Mutating a nanobody against an antibiotic biosynthesis monooxygenase

The target is an antibiotic biosynthesis monooxygenase from Micrococcaceae, or possibly one domain of it.

Target sequence: MLNPLPDRQETAGVWLMPVFVAKAGHEAELRDALHSLQTLSRNDPGCLEYTVFSDGQRPGTFILFEGWADNEDLEAHNKEVHVKEFLTGAEPLLAVPLAVTPLTPLT

Starting nanobody, numbered sequentially rather than by an antibody scheme: QLQLVESGGGLVQAGGSMRLSCAASGFTDIIAMGWHRQAPGKQRELVAKIFNGKTRYDDSVKGRFTISRDNTKNTVYLQMNSLKVEDTAVYYCAAHIYRRFRVYRYWGQGTQVTVSS

This is the structural model for those sequences.
Amino acid sequence: MLNPLPDRQETAGVWLMPVFVAKAGHEAELRDALHSLQTLSRNDPGCLEYTVFSDGQRPGTFILFEGWADNEDLEAHNKEVHVKEFLTGAEPLLAVPLAVTPLTPLT
Amino acid sequence: QLQLVESGGGLVQAGGSMRLSCAASGFTDIIAMGWHRQAPGKQRELVAKIFNGKTRYDDSVKGRFTISRDNTKNTVYLQMNSLKVEDTAVYYCAAHIYRRFRVYRYWGQGTQVTVSS
């Protein structure tokens, strides 16, 4: 048969887990900013998942689970005005620098 | 088995037009389709992509190329107008499928587009 299969299929997709830790007294402001970011980011082309969670053991810590169809979609998302505005507005609300963990699905 | 079948490539004069087609068979969960191209000695690069009805184009083809998708036939088209010698490349169809947090990108075999001056 004429077309070799291994060159025709590749893994794509980018999965990230940013963690946001609010300064004391700024938890509600950060939560609201993250909710707005979630709403806008879900409309960005290539967004597969964009959901913010509260950490059940650490009040004021928020965990974002995000997935993108490929790296080009993530790069375009990072250049969006709503992302840049979120990061500028959130920076004074964070107790520690933003930490982003890349994720790989296990199965 | 999943297949992408490209058609429509060939030789065309500069300033001319050409339409590429790519039919996907065996897919039930395509989230995006698009076209990439690879000129000799260069890396494969995005030309155009359609995701949930939204399109994205490389800057070098904006205003000249149009991507569209017929969801009833699982087919994507690339209308190429005002062709330039620089558009000469092998054009590859791509499809992304997404299932259970896994994304796979599938490629067609490629079709040659040659633009003569």

All structures and binding effects here are computed, and would need experiments to confirm them.

The first candidate is R102T in CDR3, replacing an arginine that rests against target T107. Under R102T, predicted binding is essentially unaffected. The threonine only grazes target T11 and P105, which suggests that the arginine's length and charge add little. The starting design stays.

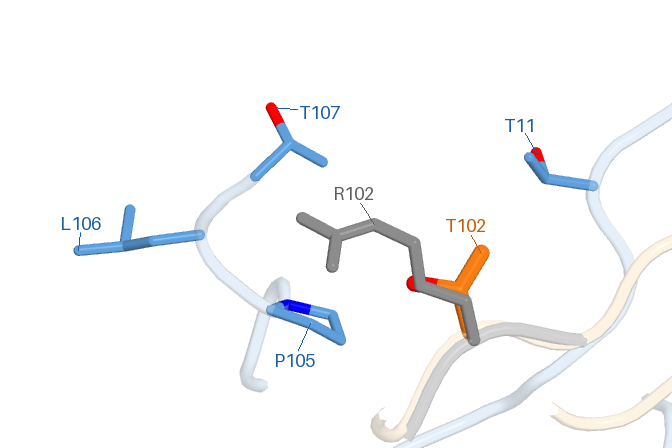
R102T beside target T11, P105 and T107, with the old side chain gray, the new one orange and target residues blue. Each close-up shows one of several predicted models, with close polar atoms joined by dashes; the text goes by what most predictions agree on, which may be fewer bonds.

Y98L replaces a CDR3 tyrosine lying against target W15 and L48. Under this mutation, the computed affinity does not move appreciably, and it is not kept. Leucine makes only light contact with target W15, so the aromatic ring appears dispensable.

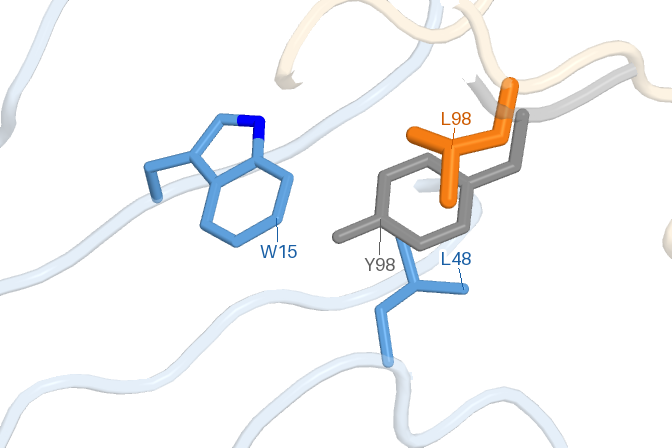
Y98L with target W15 and L48.

R102I returns to the arginine beside target T107. Scored against the target, this variant shows a predicted gain in affinity and becomes the best design so far. Isoleucine retains the T107 contact that threonine gave up, and its larger nonpolar surface probably suits this spot.

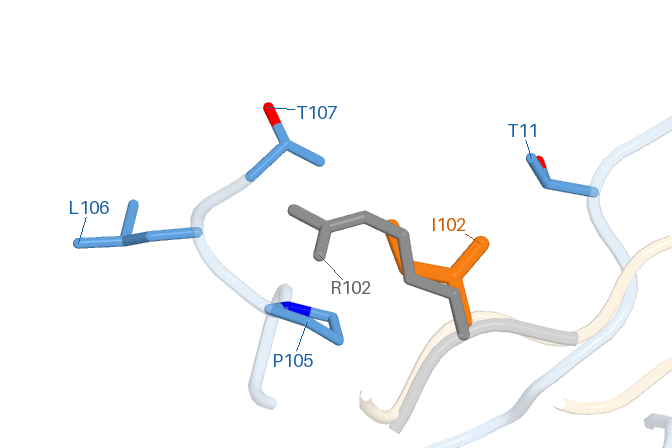
R102I with target T11, P105 and T107.

F101W and R105N come together in CDR3. The phenylalanine touches target W15, F65 and P105, and its backbone hydrogen-bonds to W15. The arginine pairs its backbone with that of target E10 and forms salt bridges to E10, D70 and E72. Modelled binding with the pair worsens sharply, and both are dropped. No reliable pose emerges, so contacts cannot show which mutation is responsible.

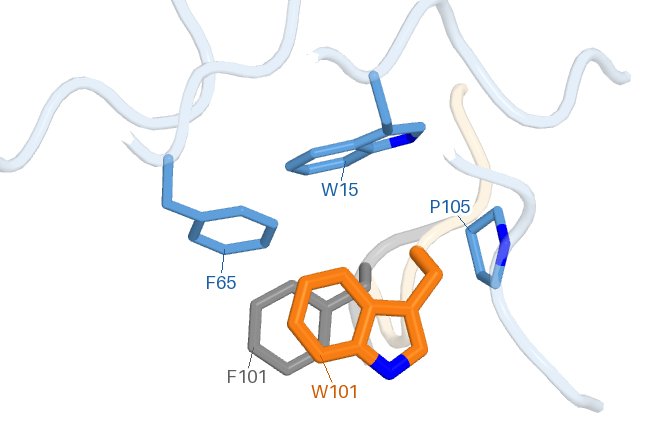
F101W with target W15, F65 and P105.

K49Q and F51Y alter CDR2, where the lysine forms salt bridges to target D70 and D73 and the phenylalanine covers target P45, G46 and L48. Under these mutations, predicted binding is far worse, and neither is kept. The nanobody cannot be placed with confidence. Losing a charge near two aspartates could be costly, as could burying a new hydroxyl, but the two effects are not separated.

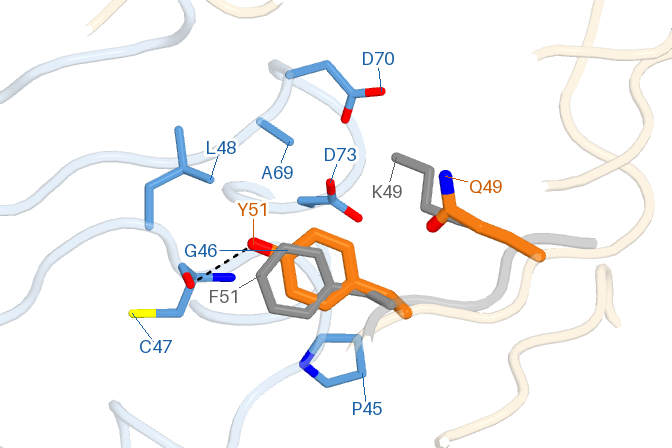
F51Y and K49Q with target P45, G46, L48, D70 and D73.

N52R changes a CDR2 residue with no lasting target contact, while H96Q changes a CDR3 histidine that touches target A69 and hydrogen-bonds to D70. Under the pair, the computed affinity moves upward, and both are carried forward. The new arginine brushes target C47 and L48. The glutamine keeps the D70 bond and adds one to the backbone of target A69, while binder F51 and W107 gain packing against target A69 and E10, respectively. The flexible amide may fit its polar partners better, though neither mutation can be credited alone.

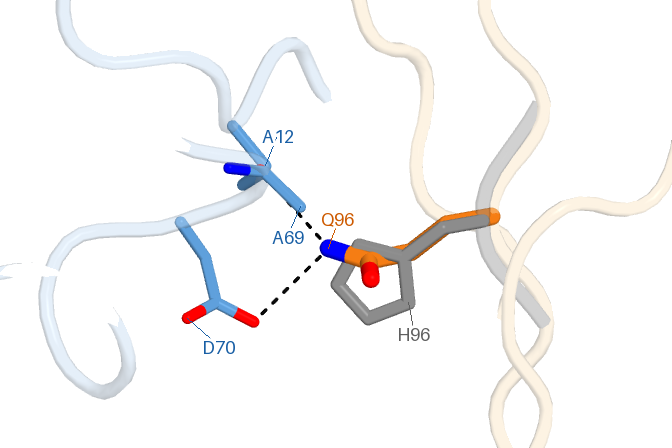
H96Q with target A12, A69 and D70.

The next candidate combines R56D with F101W. The CDR2 arginine lies against target D73 and A76, with a salt bridge to D73, and the phenylalanine sits among target W15, F65 and P105. The prediction is a large loss in affinity, so the pair is discarded. The aspartate puts a negative charge near target D73, and the tryptophan keeps its packing partners but loses the backbone bond to W15. Binder Q96, R105 and Q109 each lose a contact too. Repulsion and the bulkier ring may both contribute.

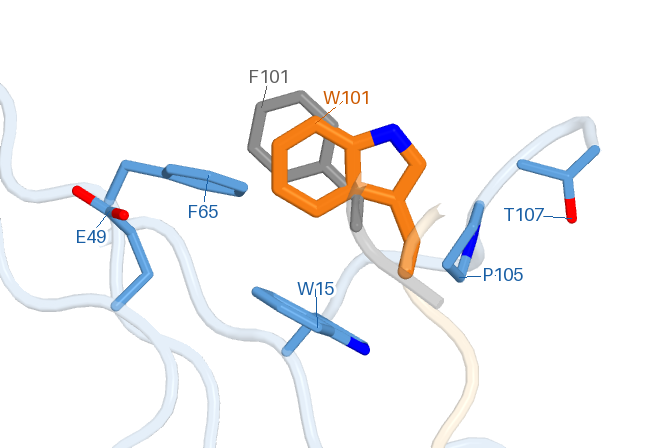
F101W with target W15, E49, F65, P105 and T107.

Y98D puts an acid in place of the tyrosine against target W15 and L48. Predicted binding with Y98D worsens, and the tyrosine stays. Aspartate scarcely reaches target L48, although binder Y104 gains contact with target Q9. Since leucine is tolerated here, the likely cost is a charge beside a hydrophobic patch.

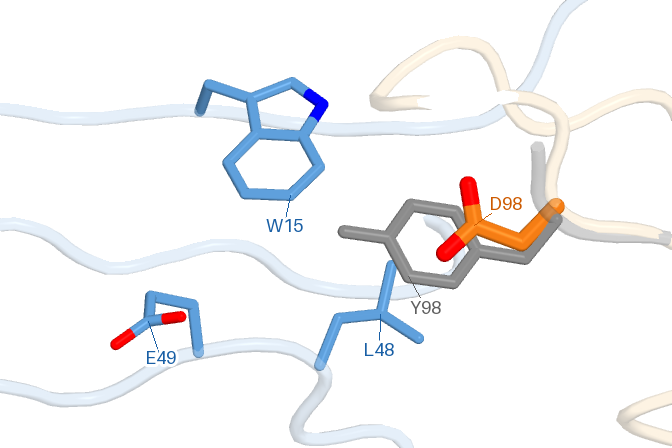
Y98D with target W15, L48 and E49.

Y98L now comes with R105K. The tyrosine touches target W15 and L48, while the arginine lies along target E10 and A12 and bridges to E10, D70 and E72. Under these mutations, modelled binding is about the same, and the best design so far stands. Leucine contacts target L48. Lysine keeps the backbone bond to target E10 and only the D70 salt bridge, while binder Q96 loses its bond to D70. A positive charge at binder position 105 may matter more than the full set of arginine contacts.

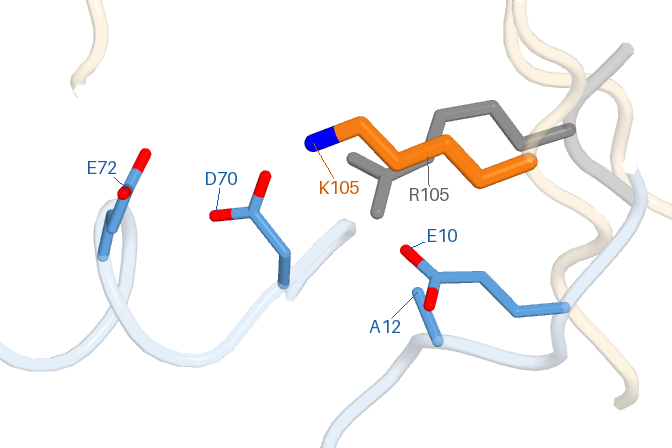
R105K with target E10, A12, D70 and E72.

Y104T shortens a CDR3 side chain that currently rests on target T11. Under Y104T, the expected affinity moves upward, and the mutation is adopted. Threonine lies against target Q9 instead. That exchange does not explain the gain, but a beta-branched residue may favor the extended backbone through which its neighbors pair with the target.

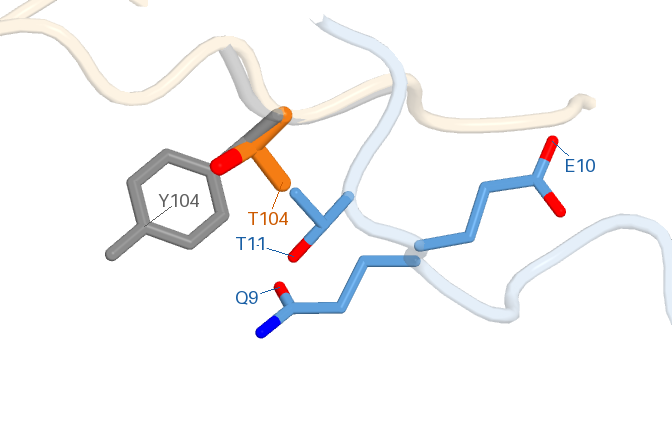
Y104T with target Q9, E10 and T11.

R105H replaces the arginine that bonds to the backbone of target E10 and bridges to E10, D70 and E72. Scored against the target, it shows a large predicted loss in affinity and is set aside. The pose shifts, with histidine bonding to the backbone of target Q9 and to T11. Binder K49 loses target D70, and binder F51 slides from target G46 and L48 toward N43, D44 and C47. Histidine, shorter and mostly neutral, probably cannot hold the acidic cluster as arginine or lysine can.

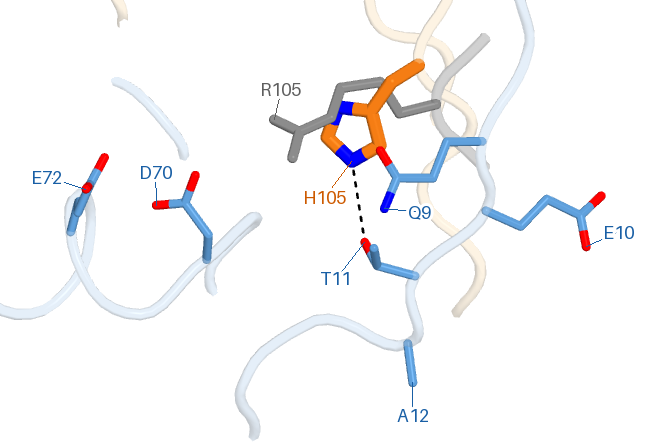
R105H with target Q9, E10, T11, D70 and E72.

Y98L is next paired with R100G in CDR3. The tyrosine contacts target W15 and L48, and the arginine has no consistent target partner. Computed binding with the pair improves, and both join the best design so far. Leucine rests on target L48, while glycine also makes no stable contact, so the contacts leave the gain unexplained. The earlier neutral result for Y98L hints that glycine helps, perhaps by easing a turn in the loop, but R100G is not tested alone.

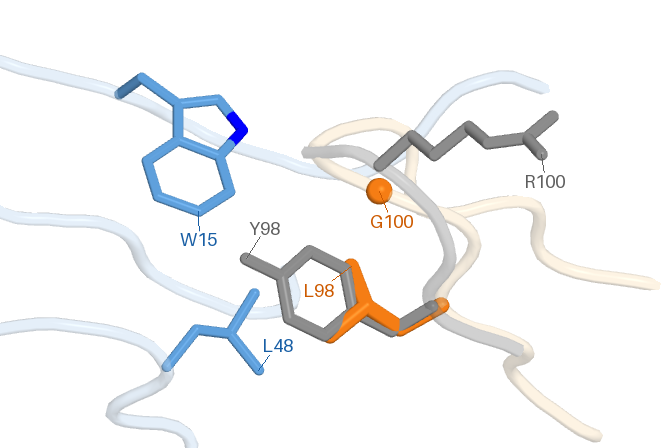
Y98L and R100G with target W15 and L48.

V103T changes a CDR3 valine that nestles against target A12, G13 and A69 and shares a backbone hydrogen bond with A12. Under V103T, predicted binding is worse, and valine is retained. Threonine keeps the backbone bond but packs only against target A69, and new contacts from binder R56, Y106 and Q109 do not compensate. The two side chains are similar in shape, so a hydroxyl in a nonpolar niche is the likely problem.

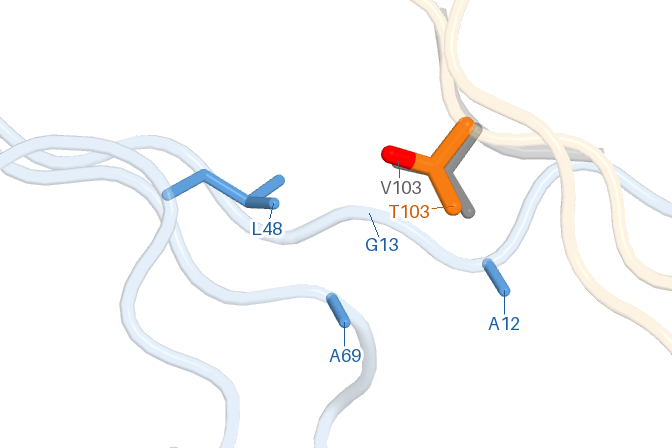
V103T with target A12, G13 and A69.

F51G and Y106N replace two aromatic residues. The phenylalanine spans target P45 through L48 and A69, and the CDR3 tyrosine leans on target Q9. Under the pair, the modelled affinity moves steeply downward, and neither is kept. Glycine and asparagine only skim target P45 and R8, respectively. The nanobody shifts, breaking the bridge from its K49 to target D70, while its K54 trades target N43 for D44 and E80. Lost packing probably loosens the pose, though each mutation's share is unknown.

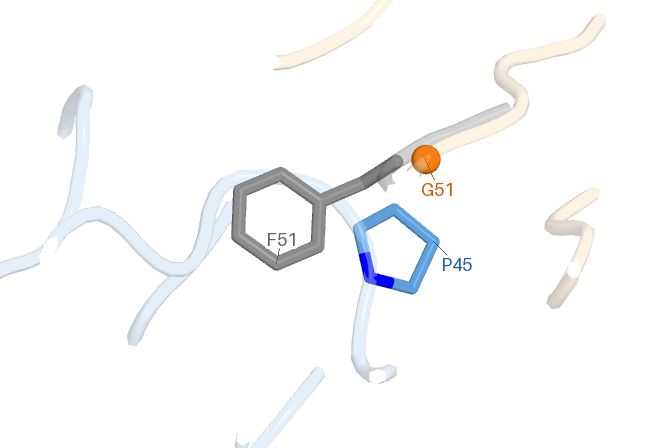
F51G with target P45, the old binder overlaid on the new pose.

R105E reverses the charge of the arginine facing target E10, D70 and E72. This variant shows a computed loss in affinity and is dropped. The backbone bond to target E10 survives, but the salt bridges are gone and glutamate sits near the like charges of E10 and D70. Binder R56 and Q96 also lose bonds to the target backbone. This fits a preference for positive charge at binder position 105.

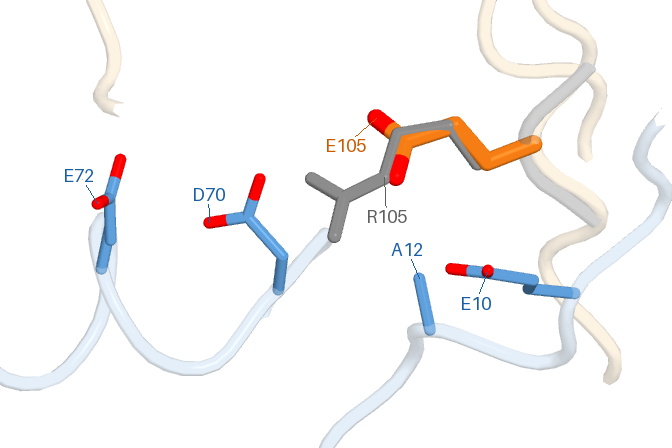
R105E with target E10, A12, D70 and E72.

I31Y enlarges a CDR1 residue that only brushes target L48 and A69. Predicted binding with I31Y worsens greatly, so isoleucine stays. Tyrosine covers target G46, C47 and L48 and hydrogen-bonds to the backbone of the last two. However, the pose shifts: binder F51 loses target G46 and L48, and binder K49 loses target D70. The new ring seems to compete for the surface that F51 occupies.

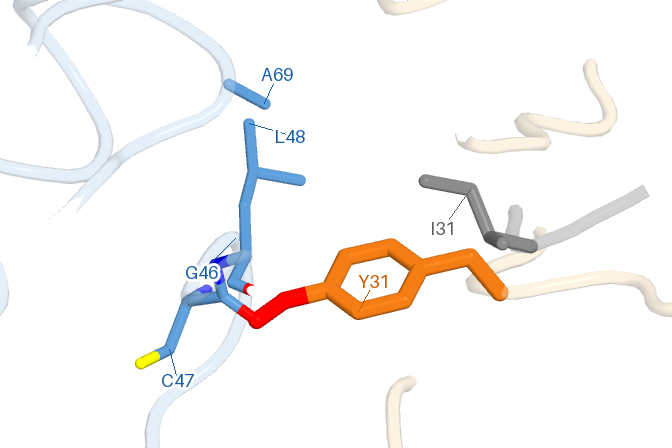
I31Y with target G46, C47, L48 and A69.

R56K and V103L each preserve the class of side chain. The arginine rests on target P45, bonds to its backbone and bridges to D73, while the valine sits against target A12, G13 and A69. Under these mutations, modelled binding is far worse, and both are discarded. Lysine bridges to target E72 and D73. Leucine touches target L48 and A69, and its backbone bond moves from A12 to T11. In the shifted pose, binder K49, F51 and K54 each lose a contact. A larger residue may upset the backbone pairing, or the arginine's hold on target P45 may be missed.

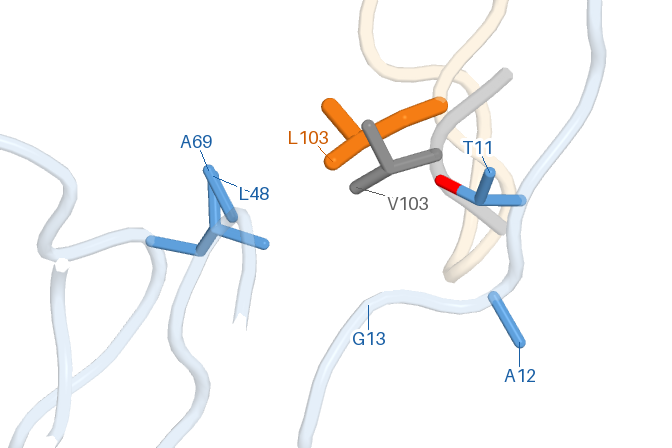
V103L with target T11, A12, G13, L48 and A69.

F51S and Y106L replace the ring covering target P45 through L48 and A69, and the ring against target Q9. Under the pair, the predicted affinity moves far downward, and the best design so far is unchanged. There is no dependable pose to interpret. The result resembles that of F51G with Y106N, but both candidates remove both rings, so neither position is isolated.

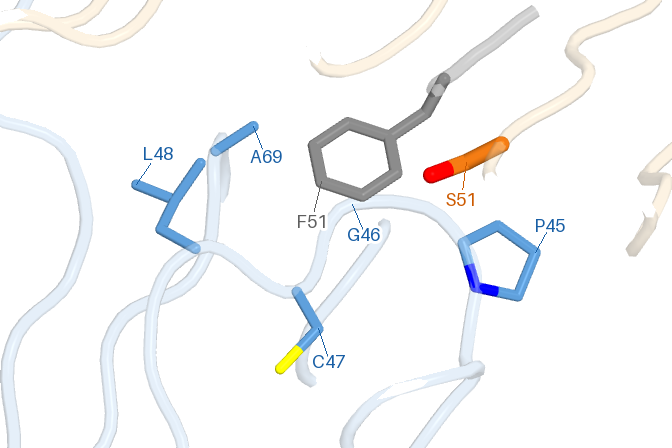
F51S with target P45, G46, C47, L48 and A69.

The overall best design carries N52R, H96Q, Y98L, R100G, R102I and Y104T. It is predicted to bind far better than the starting nanobody, and its interface is modelled with confidence.

Final sequence: QLQLVESGGGLVQAGGSMRLSCAASGFTDIIAMGWHRQAPGKQRELVAKIFRGKTRYDDSVKGRFTISRDNTKNTVYLQMNSLKVEDTAVYYCAAQILRGFIVTRYWGQGTQVTVSS

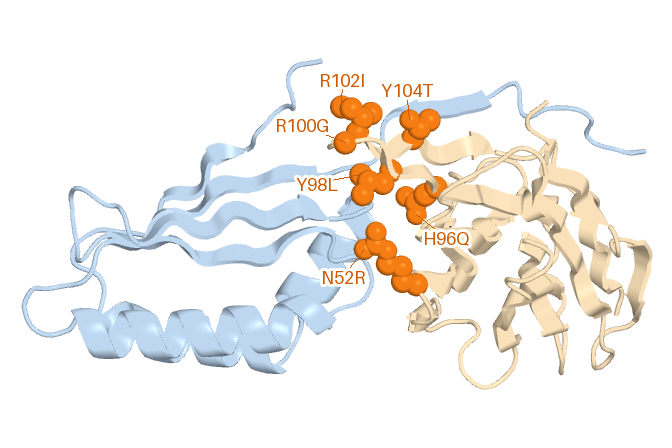
The final complex, with the target pale blue, the binder pale orange and the mutated side chains as orange spheres.

The predictions favor a binder whose V103, R105 and W107 pair their backbones with target A12, E10 and R8. They also favor positive charge toward the target's acidic residues: binder K49 and R56 meet target D73, K49 also meets D70, and binder position 105 calls for arginine or perhaps lysine near target E10, D70 and E72. Binder Q96 adds hydrogen bonds to target A69 and D70, and binder K54 adds one to target N43.

For packing, the favored design sets F51 over target P45 through L48, F101 against target W15, F65 and P105, and Y106 on target Q9. Compact, nonpolar valine suits binder position 103, with isoleucine at 102, threonine at 104 and a hydrophobic residue at 98. Every predicted gain includes a CDR3 change near these anchors and leaves the backbone-pairing residues and both phenylalanines in place.

On the binder, the predictions disfavor acids at 98 or 105, histidine at 105, threonine at 103 and tyrosine at 31. Changes at 49, 51, 56, 101 and 106 also look risky, though that evidence comes only from paired mutations. Added contacts are not expected to help when they displace the established pose.